Side-chain replacements in a minibinder against a DUF3870 domain-containing protein

The target was a DUF3870 domain-containing protein from Eubacteriales, possibly a single domain of the full protein. Its binding site consisted mostly of loops, together with short stretches of strand and helix. All structures and binding effects described here were computed, and none was measured.

Target sequence: MNEYELERGPGGAETRTYFVIGESRTNADNAITTIYGSFYMAFEVSELTEQVVAFGCTHTIELTEQFLRKLFLGQHFPSIDTWLEEVLERRYGGSSRRAVLVSYRDALKRYRAMRRGGCPQKI

Starting sequence of the 87-residue minibinder: DALEELFRRIRERNRAAAAEVKDKKGETWAITAFYDNDGRPRVTVRPARDPSRRPKSATMTYEDYRLTARFDENGNLLSLEAERLPQ

Modelled complex:
């Protein structure tokens, strides 16, 4: 299990985070797919609140990454699947809409596995 | 009424509402209020150190609201109340 520590200022450690990456693979049927490969989204998720505290992604322009970051920051990470699908459909005009959703679901799957395998409750 | 307004603001802010609180022994707890995948309001309360511990009640302030949650022995939410604070 990988456990990420987020140090707070002097006076002690407050909140640790999980770092997870979700992937969406592109089709290999054309030159664009060959050039781009996979789409990745990285999340840092608070252990205690399960809020997204940091976001990044690859293979997109900076404006797109900023929009997605705004969308995800502060969200309760495991609870936004339905909301995300709806918001992306209505407000995301890029061809990578499906890739965003698939990458989130992949990240969530890995996150859930980390919480089970990491056994935070063993303490 | 106040509870509905509180959660409407959570939706408007597009963020979960969270706070860290301390119990009488000085242990930190995180309280998080959010909408689940089915669009229902939820509150979780988690201790910072011993995940086996369960709260009986928890109170947080979010903007001009006070949210109070109460739980049974198994950690199930029994009640959720909100009141608007004086400005």
């Amino acid at each position: 299990m990988n456990e990420y520590e987020l140090e707070r200022g002097p006076g002690g450690a407050e909140t640790r985070t999980y770092f997870v990456i979700g992937e969406s693979r592109t089709n290999a049927d054309n030159a664009i797919t060959t050039i781009y490969g996979s789409f990745y989204m990285a999340f840092e998720v608070s252990e205690l609140t399960e809020q997204v505290v940091a976001f990044g992604c690859t293979h997109t322009i900076e404006l797109t990454e900023q929009f997605l970051r705004k969308l995800f920051l502060g969200q309760h990470f495991p609870s936004i699947d339905t909301w995300l699908e709806e918001v992306l459909e209505r407000r995301y005009g890029g061809s990578s809409r499906r890739a965003v959703l698939v990458s989130y679901r992949d990240a969530l799957k890995r996150y859930r596995a980390m919480r089970r395998g990491g056994c935070p409750q063993k303490i | 009424d106040a509870l509905e307004e509180l959660f409407r603001r959570i939706r408007e802010r597009n963020r979960a509402a969270a706070a860290e609180v301390k119990d009488k022994k000085g242990e930190t707890w995180a309280i998080t209020a959010f909408y689940d995948n089915d669009g229902r309001p939820r509150v979780t309360v988690r201790p910072a150190r011993d995940p086996s511990r369960r709260p009986k009640s928890a109170t947080m302030t979010y903007e001009d609201y006070r949210l109070t949650a109460r739980f049974d022995e198994n950690g199930n939410l029994l009640s959720l109340e909100a009141e608007r604070l004086p400005q």

In the starting model, the binder loop from Asn14 to Ala16 formed backbone hydrogen bonds with target Gln51, Gly74 and Gln75. Binder strands lay against target Leu48, Thr49, Glu50, His76 and Ser79, and binder Asn37 met the target segment from Pro78 to Thr82. Each mutant was made from the running best, initially this design, and compared with it.

Mutant p.Asn14Glu was classified by prediction as strongly affinity-reducing. Binder Asn14 had rested against target Trp83 while its backbone hydrogen-bonded to target Gln75. The mutant could not be placed reliably on the target, so its contacts were unknown. A carboxylate is costlier to remove from water than a neutral amide and may have been poorly accommodated beside the tryptophan ring.

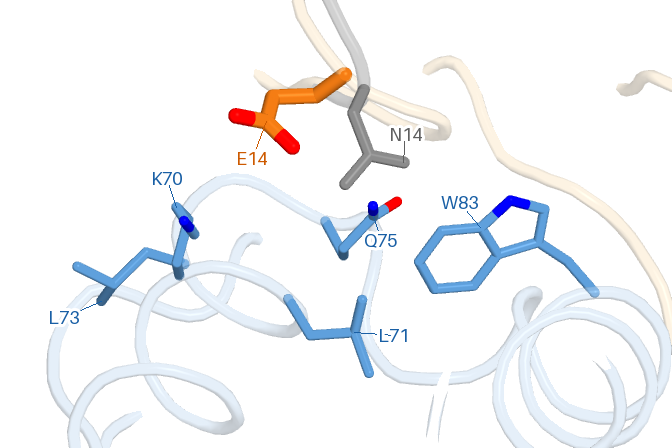
Binder p.Asn14Glu laid onto the earlier pose, with the old side chain in gray, the new one in orange and target residues, including Gln75 and Trp83, in blue. In every panel, a dashed line is a polar contact in that particular model; the description keeps to bonds found in a majority of the models.

The binder was altered by p.Phe34Gln, and its predicted grip on the target was greatly loosened. Phe34, on the binder's second strand, had packed against target His76 and Ser79, and no dependable pose emerged with glutamine. A flexible polar side chain was probably a poor substitute for the broad, flat surface of the ring.

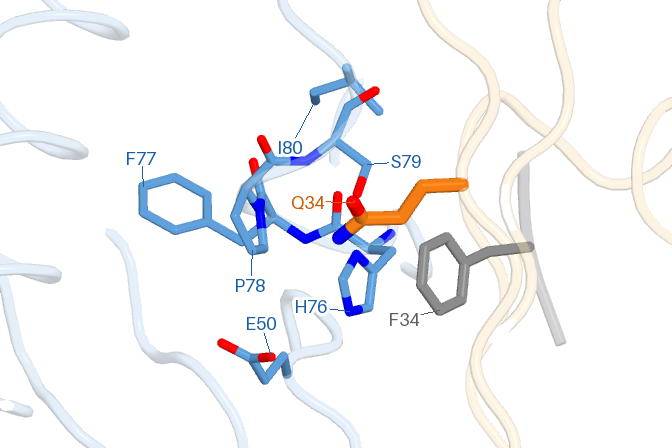
Binder p.Phe34Gln laid onto the earlier pose, near target His76, Phe77 and Ser79.

The p.Ala16His + p.Thr32Leu variant was predicted to bind far less tightly than the running best. Binder Ala16 had sat against target Gln51, with backbone hydrogen bonds to that residue and to target Gly74, while Thr32 on the binder's second strand had touched target Thr49. The variant's placement was uncertain. Both replacements added bulk at contact positions, and this pair alone could not show which was responsible.

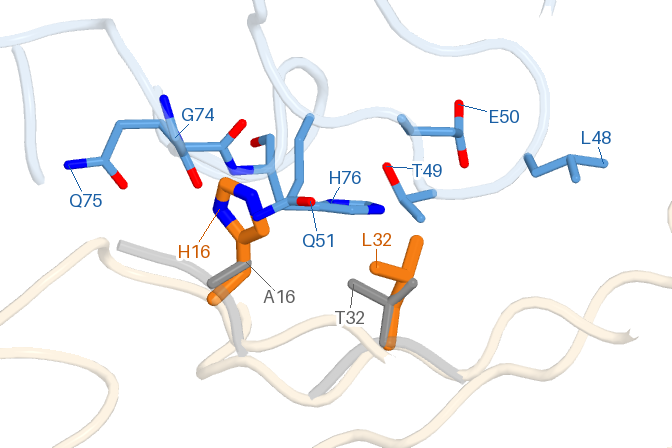
Binder p.Ala16His + p.Thr32Leu laid onto the earlier pose, near target Thr49, Gln51 and Gly74.

For mutant p.Arg15Ser + p.Ala18Gln, the computed classification was strongly affinity-reducing. Binder Arg15 had lain over target Gly74, and Ala18 on the binder's first strand had met target Thr49. No reliable complex was obtained. Serine may have left the target loop uncovered, or glutamine may have crowded the threonine, but the two effects were not separated.

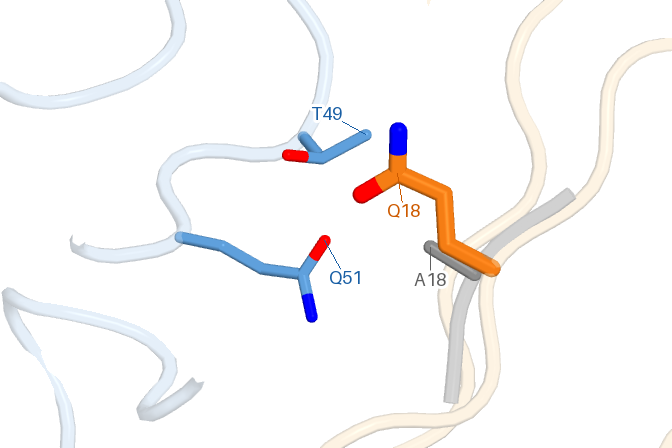
Binder p.Ala18Gln laid onto the earlier pose, near target Thr49 and Gln51.

Altering the binder by p.Ala17Pro kept its predicted grip about as it was. Neither residue at this first-strand position made a lasting target contact. Nearby, binder Asn14 gained a hydrogen bond to target Trp83 and binder Ala16 stopped packing against target Gln51, while the backbone of binder Tyr35 gained a bond to target Ser79. These changes may have offset one another, and the replacement was not kept.

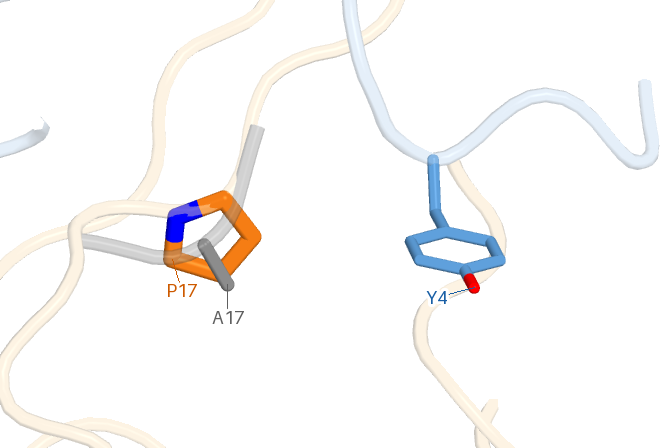
Binder p.Ala17Pro, shown with target Tyr4.

The p.Pro47Phe variant was predicted to bind more tightly than the running best, and it took that place. Pro47, on the binder's third strand, had only grazed target Leu48, whereas phenylalanine packed against target Tyr4. The aromatic contact could have helped, as could the removal of proline, which lacks a backbone amide hydrogen and often fits poorly in strands.

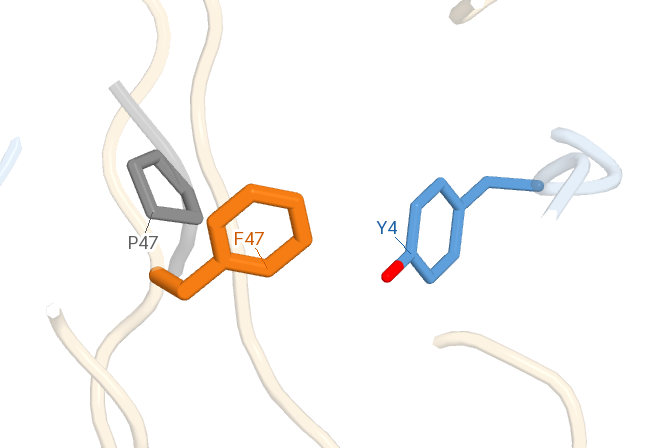
Binder p.Pro47Phe, shown with target Tyr4.

Mutant p.Asn37Ala was classified by prediction as affinity-reducing. From a binder loop, the Asn37 side chain had hydrogen-bonded to the backbone of target Pro78, Ile80 and Asp81, and its own backbone had bonded to target Thr82. Alanine preserved only the packing against target Ser79. The pose also shifted, and binder Ala48 left target Leu48. The amide thus appeared to anchor the loop to exposed target backbone, which a methyl group cannot do.

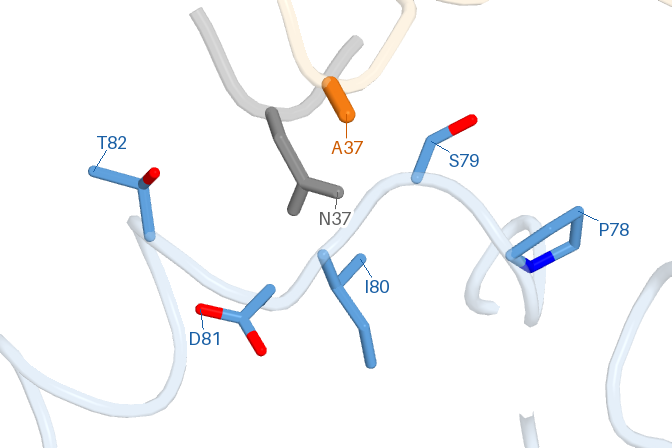
Binder p.Asn37Ala, shown with target Pro78 through Thr82.

The binder was altered by p.Glu20Asp, and its modelled grip was greatly loosened. In the running best, Glu20 on the binder's first strand had leaned on target Thr49, and the mutant had no trustworthy pose. Aspartate keeps the charge but is shorter and less suited to strands, so either reach or local conformation may have suffered.

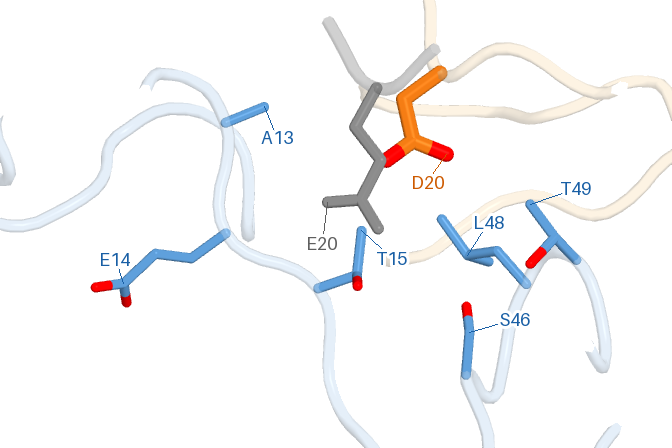
Binder p.Glu20Asp, shown with target Thr15, Leu48 and Thr49.

The p.Phe34Leu variant was expected to bind far less tightly than the running best. Without the ring that had covered target His76 and Ser79, the binder again could not be placed with confidence. Since leucine and glutamine both fared badly, the position seemed to depend on aromatic shape or size beyond simple hydrophobicity.

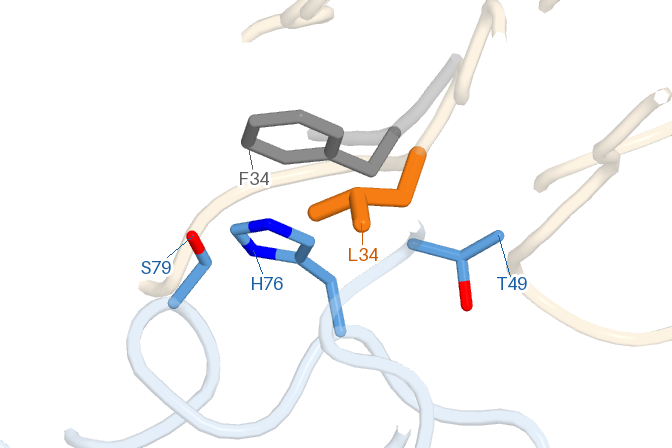
Binder p.Phe34Leu laid onto the earlier pose, near target Thr49, His76 and Ser79.

Mutant p.Arg53Asp was computed to be roughly affinity-neutral and was not retained. Binder loop residue Arg53 had hydrogen-bonded to and packed against target Tyr4, whereas aspartate held no persistent contact. Packing was also lost between binder Arg46 and target Glu50, and between binder Ala48 and target Leu48. Tolerance of a charge reversal suggested that this loop side chain contributed little.

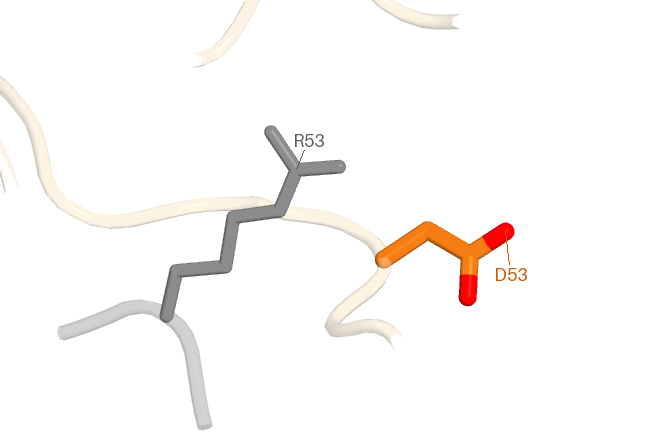
Binder p.Arg53Asp, with the old binder laid onto the new pose and no target residue close enough to be drawn.

When the binder was altered by p.Ala16His alone, its predicted grip was greatly loosened. No credible pose replaced the close fit of binder Ala16 against target Gln51 and Gly74. The imidazole ring probably needed more room than the backbone hydrogen bonds allowed. This replacement could have sufficed to explain the earlier result with p.Thr32Leu, whose own effect remained unknown.

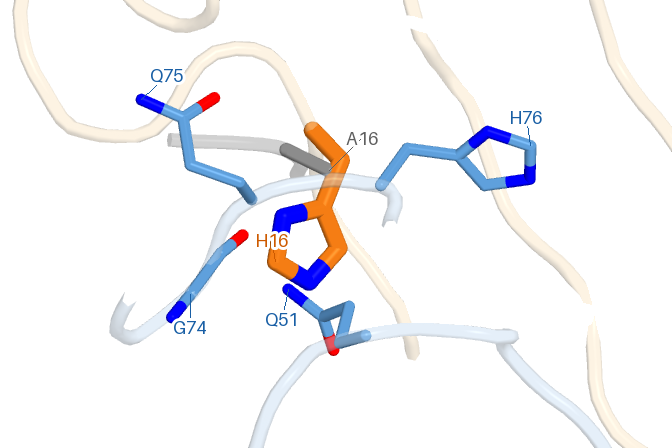
Binder p.Ala16His laid onto the earlier pose, near target Gln51, Gly74 and Gln75.

The p.Phe47Asn variant was predicted to bind about as tightly as the running best, so binder Phe47 stayed. Asparagine gave up the contact with target Tyr4 and merely brushed target Leu48, while the pose shifted and binder Ala48 parted from that leucine. With so little cost, the earlier gain at this position may have owed more to removing proline than to adding an aromatic ring.

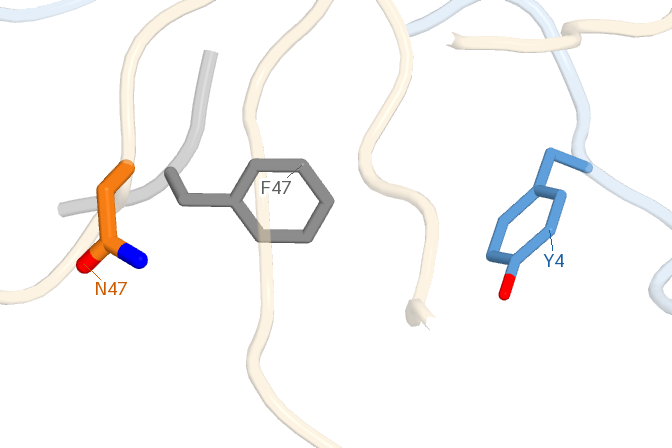
Binder p.Phe47Asn, shown with target Tyr4.

Mutant p.Arg15Gly was classified by prediction as strongly affinity-reducing. It removed the binder side chain that had lain over target Gly74, and the resulting complex was poorly defined. Glycine also frees the backbone, which may have unsettled the hydrogen bonds made by neighboring binder residues Asn14 and Ala16.

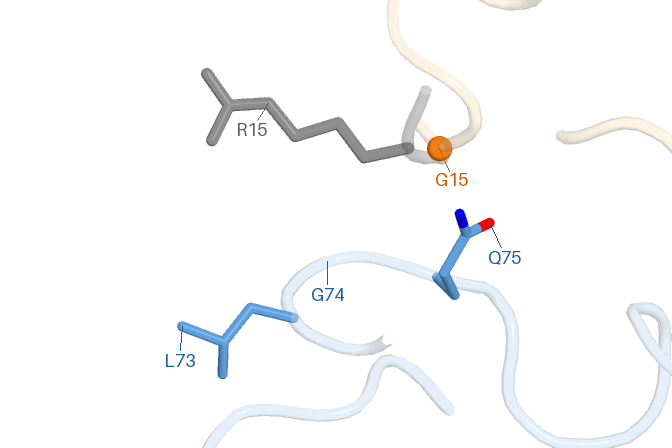
Binder p.Arg15Gly laid onto the earlier pose, near target Leu73, Gly74 and Gln75.

The binder was altered by p.Asp36Leu, and its computed grip was greatly loosened. Asp36, on the binder's second strand, had made only glancing contact with target Ser79, and the mutant gave no reliable pose. That contact did not explain so large a loss. One possibility was that aspartate helped shape the adjoining loop that presented binder Asn37.

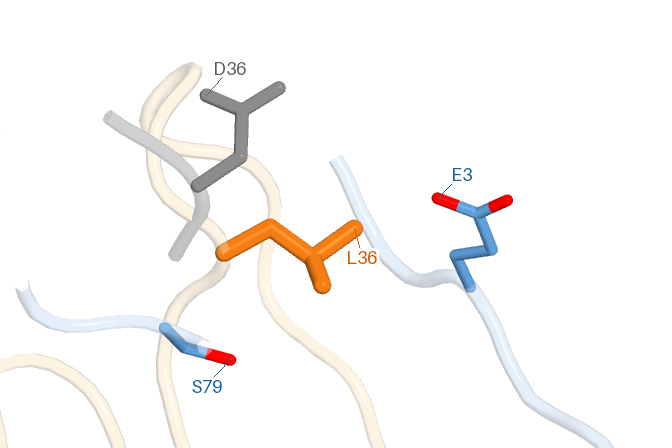
Binder p.Asp36Leu, shown with target Glu3 and Ser79.

The p.Ala16Gly variant was predicted to bind less tightly than the running best. Glycine could in principle keep the backbone hydrogen bonds to target Gln51 and Gly74, but its pose was too uncertain to tell. Loss of the methyl group and added flexibility were plausible causes. The penalty was milder than with histidine, and alanine was the best of the residues tried here.

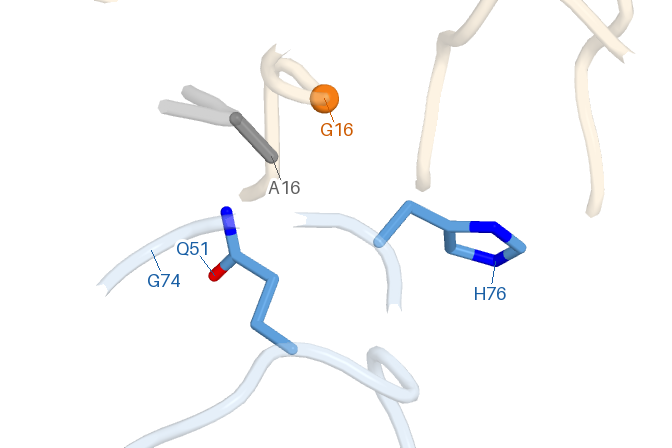
Binder p.Ala16Gly, shown with target Gln51, Gly74 and His76.

For mutant p.Arg15Lys + p.Arg53Ala, the predicted classification was roughly affinity-neutral, and neither replacement was kept. Binder Lys15 still covered target Gly74, also touched target Leu73, and hydrogen-bonded to the backbone of target Lys70 and Leu73. Binder Ala53 scarcely reached target Tyr4, which arginine had engaged. Set beside the glycine result, this suggested that a long, basic side chain suited position 15, although compensation between the replacements could not be excluded.

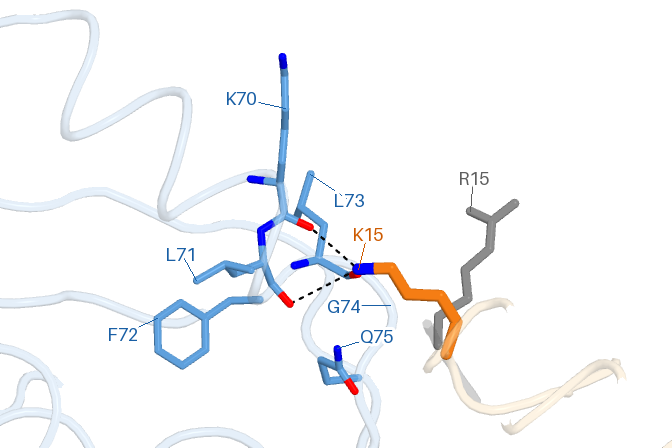
Binder p.Arg15Lys, shown with target Lys70 through Gln75.

The binder was altered by p.Leu80Ala, and its predicted grip was greatly tightened, making this the running best. Neither leucine nor alanine at this position on the binder's sixth strand touched the target consistently, so the contacts offered no explanation. The smaller side chain may have eased packing within the binder or cleared space at its surface.

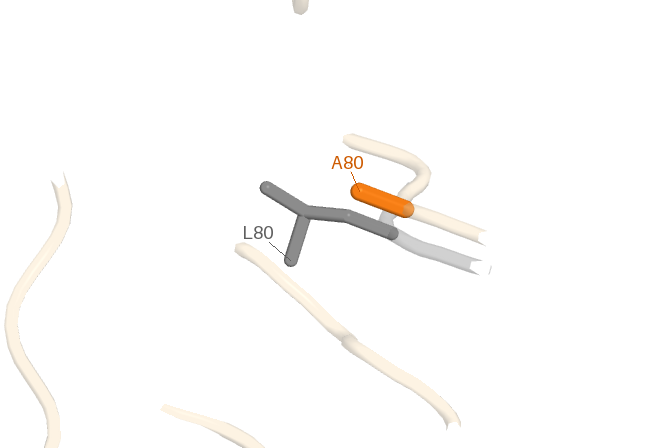
Binder p.Leu80Ala, with the old binder laid onto the new pose and no target residue close enough to be drawn.

The p.Arg42Met + p.Thr44Glu variant was predicted to bind more tightly than the running best, and both replacements were carried forward. Neither original residue, on the binder's third strand, had held a stable target contact. In a shifted pose, binder Met42 lay along target Pro120, Gln121 and Lys122. Binder Glu44 packed against target Gly118, Cys119 and Pro120 and hydrogen-bonded to the Cys119 backbone, despite approaching the like charge of target Glu50.

Elsewhere, target Ile123 gained packing from binder Phe7 and a backbone hydrogen bond with binder Pro41. Binder Arg40 came near the like-charged target Lys122, and binder Glu20 left target Thr49. Exchanging arginine for a flexible nonpolar side chain plausibly suited the proline and lysine of the target's C-terminal tail, but neither replacement could be credited alone.

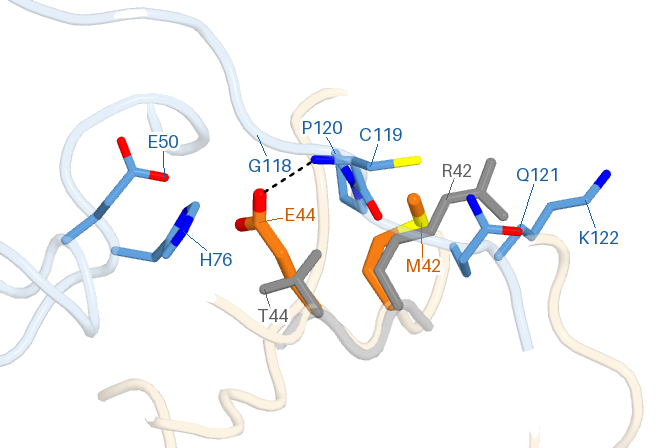
Binder p.Arg42Met + p.Thr44Glu, with the old binder laid onto the new pose, near target Glu50 and Gly118 through Lys122.

Mutant p.Phe71Ser was classified by prediction as strongly affinity-reducing. Phe71, on the binder's fifth strand, had supported target Gln121, whereas serine made no lasting contact. Binder Glu44 also lost its packing and hydrogen bond with target Cys119. The ring probably helped hold the target's tail in place, and it may also have stabilized the binder's fold.

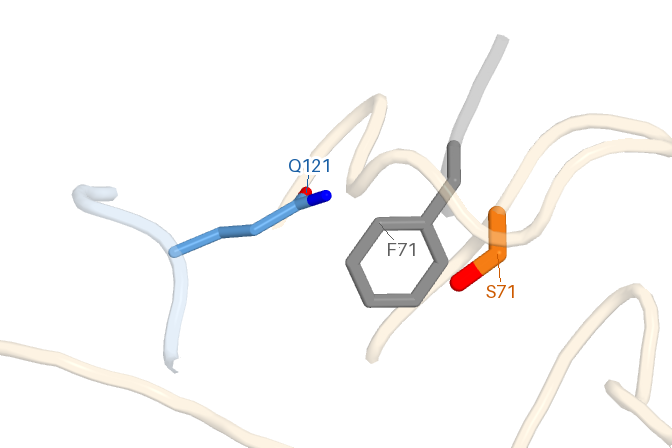
Binder p.Phe71Ser, shown with target Gln121.

The highest-ranked design of the series carried p.Arg42Met + p.Thr44Glu + p.Pro47Phe + p.Leu80Ala. It was predicted to bind far more tightly than the starting design, and its interface was modelled with confidence. In that model, binder Ala80 packed against target Ile123, and the backbones of binder Val43 and Leu77 hydrogen-bonded to target Gln121. Binder Phe47 was no longer among the steady contacts.

Sequence of this design: DALEELFRRIRERNRAAAAEVKDKKGETWAITAFYDNDGRPMVEVRFARDPSRRPKSATMTYEDYRLTARFDENGNLLSAEAERLPQ

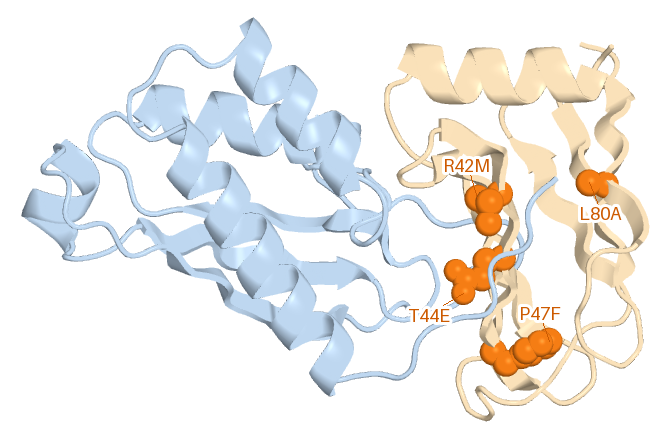
The whole final complex, with the target in pale blue, the binder in pale orange and the side chains that differ from the start as orange spheres.

Taken together, the predictions favored a binder that fitted closely against target Gln51 and the stretch from Gly74 to Trp83. On the binder, this meant neutral asparagine at position 14, arginine or probably lysine at 15, small alanine at 16, an aromatic ring at 34 and an amide at 37 to bond with target backbone. Binder Glu20 and Asp36 were also worth preserving, for reasons their contacts left unclear. The predictions further favored engaging the target's tail from Gly118 to Ile123, with binder Met42 and Glu44 as a pair, phenylalanine at 71 and the smaller alanine in place of leucine at 80. Binder position 53 was tolerant, and position 47 accepted phenylalanine or asparagine. The choices predicted to be worth avoiding were glutamate at 14, glycine at 15 or 16, bulk at 16, a shorter acid at 20, leucine at 36, loss of the amide at 37, proline at 47 and removal of the ring at 34 or 71.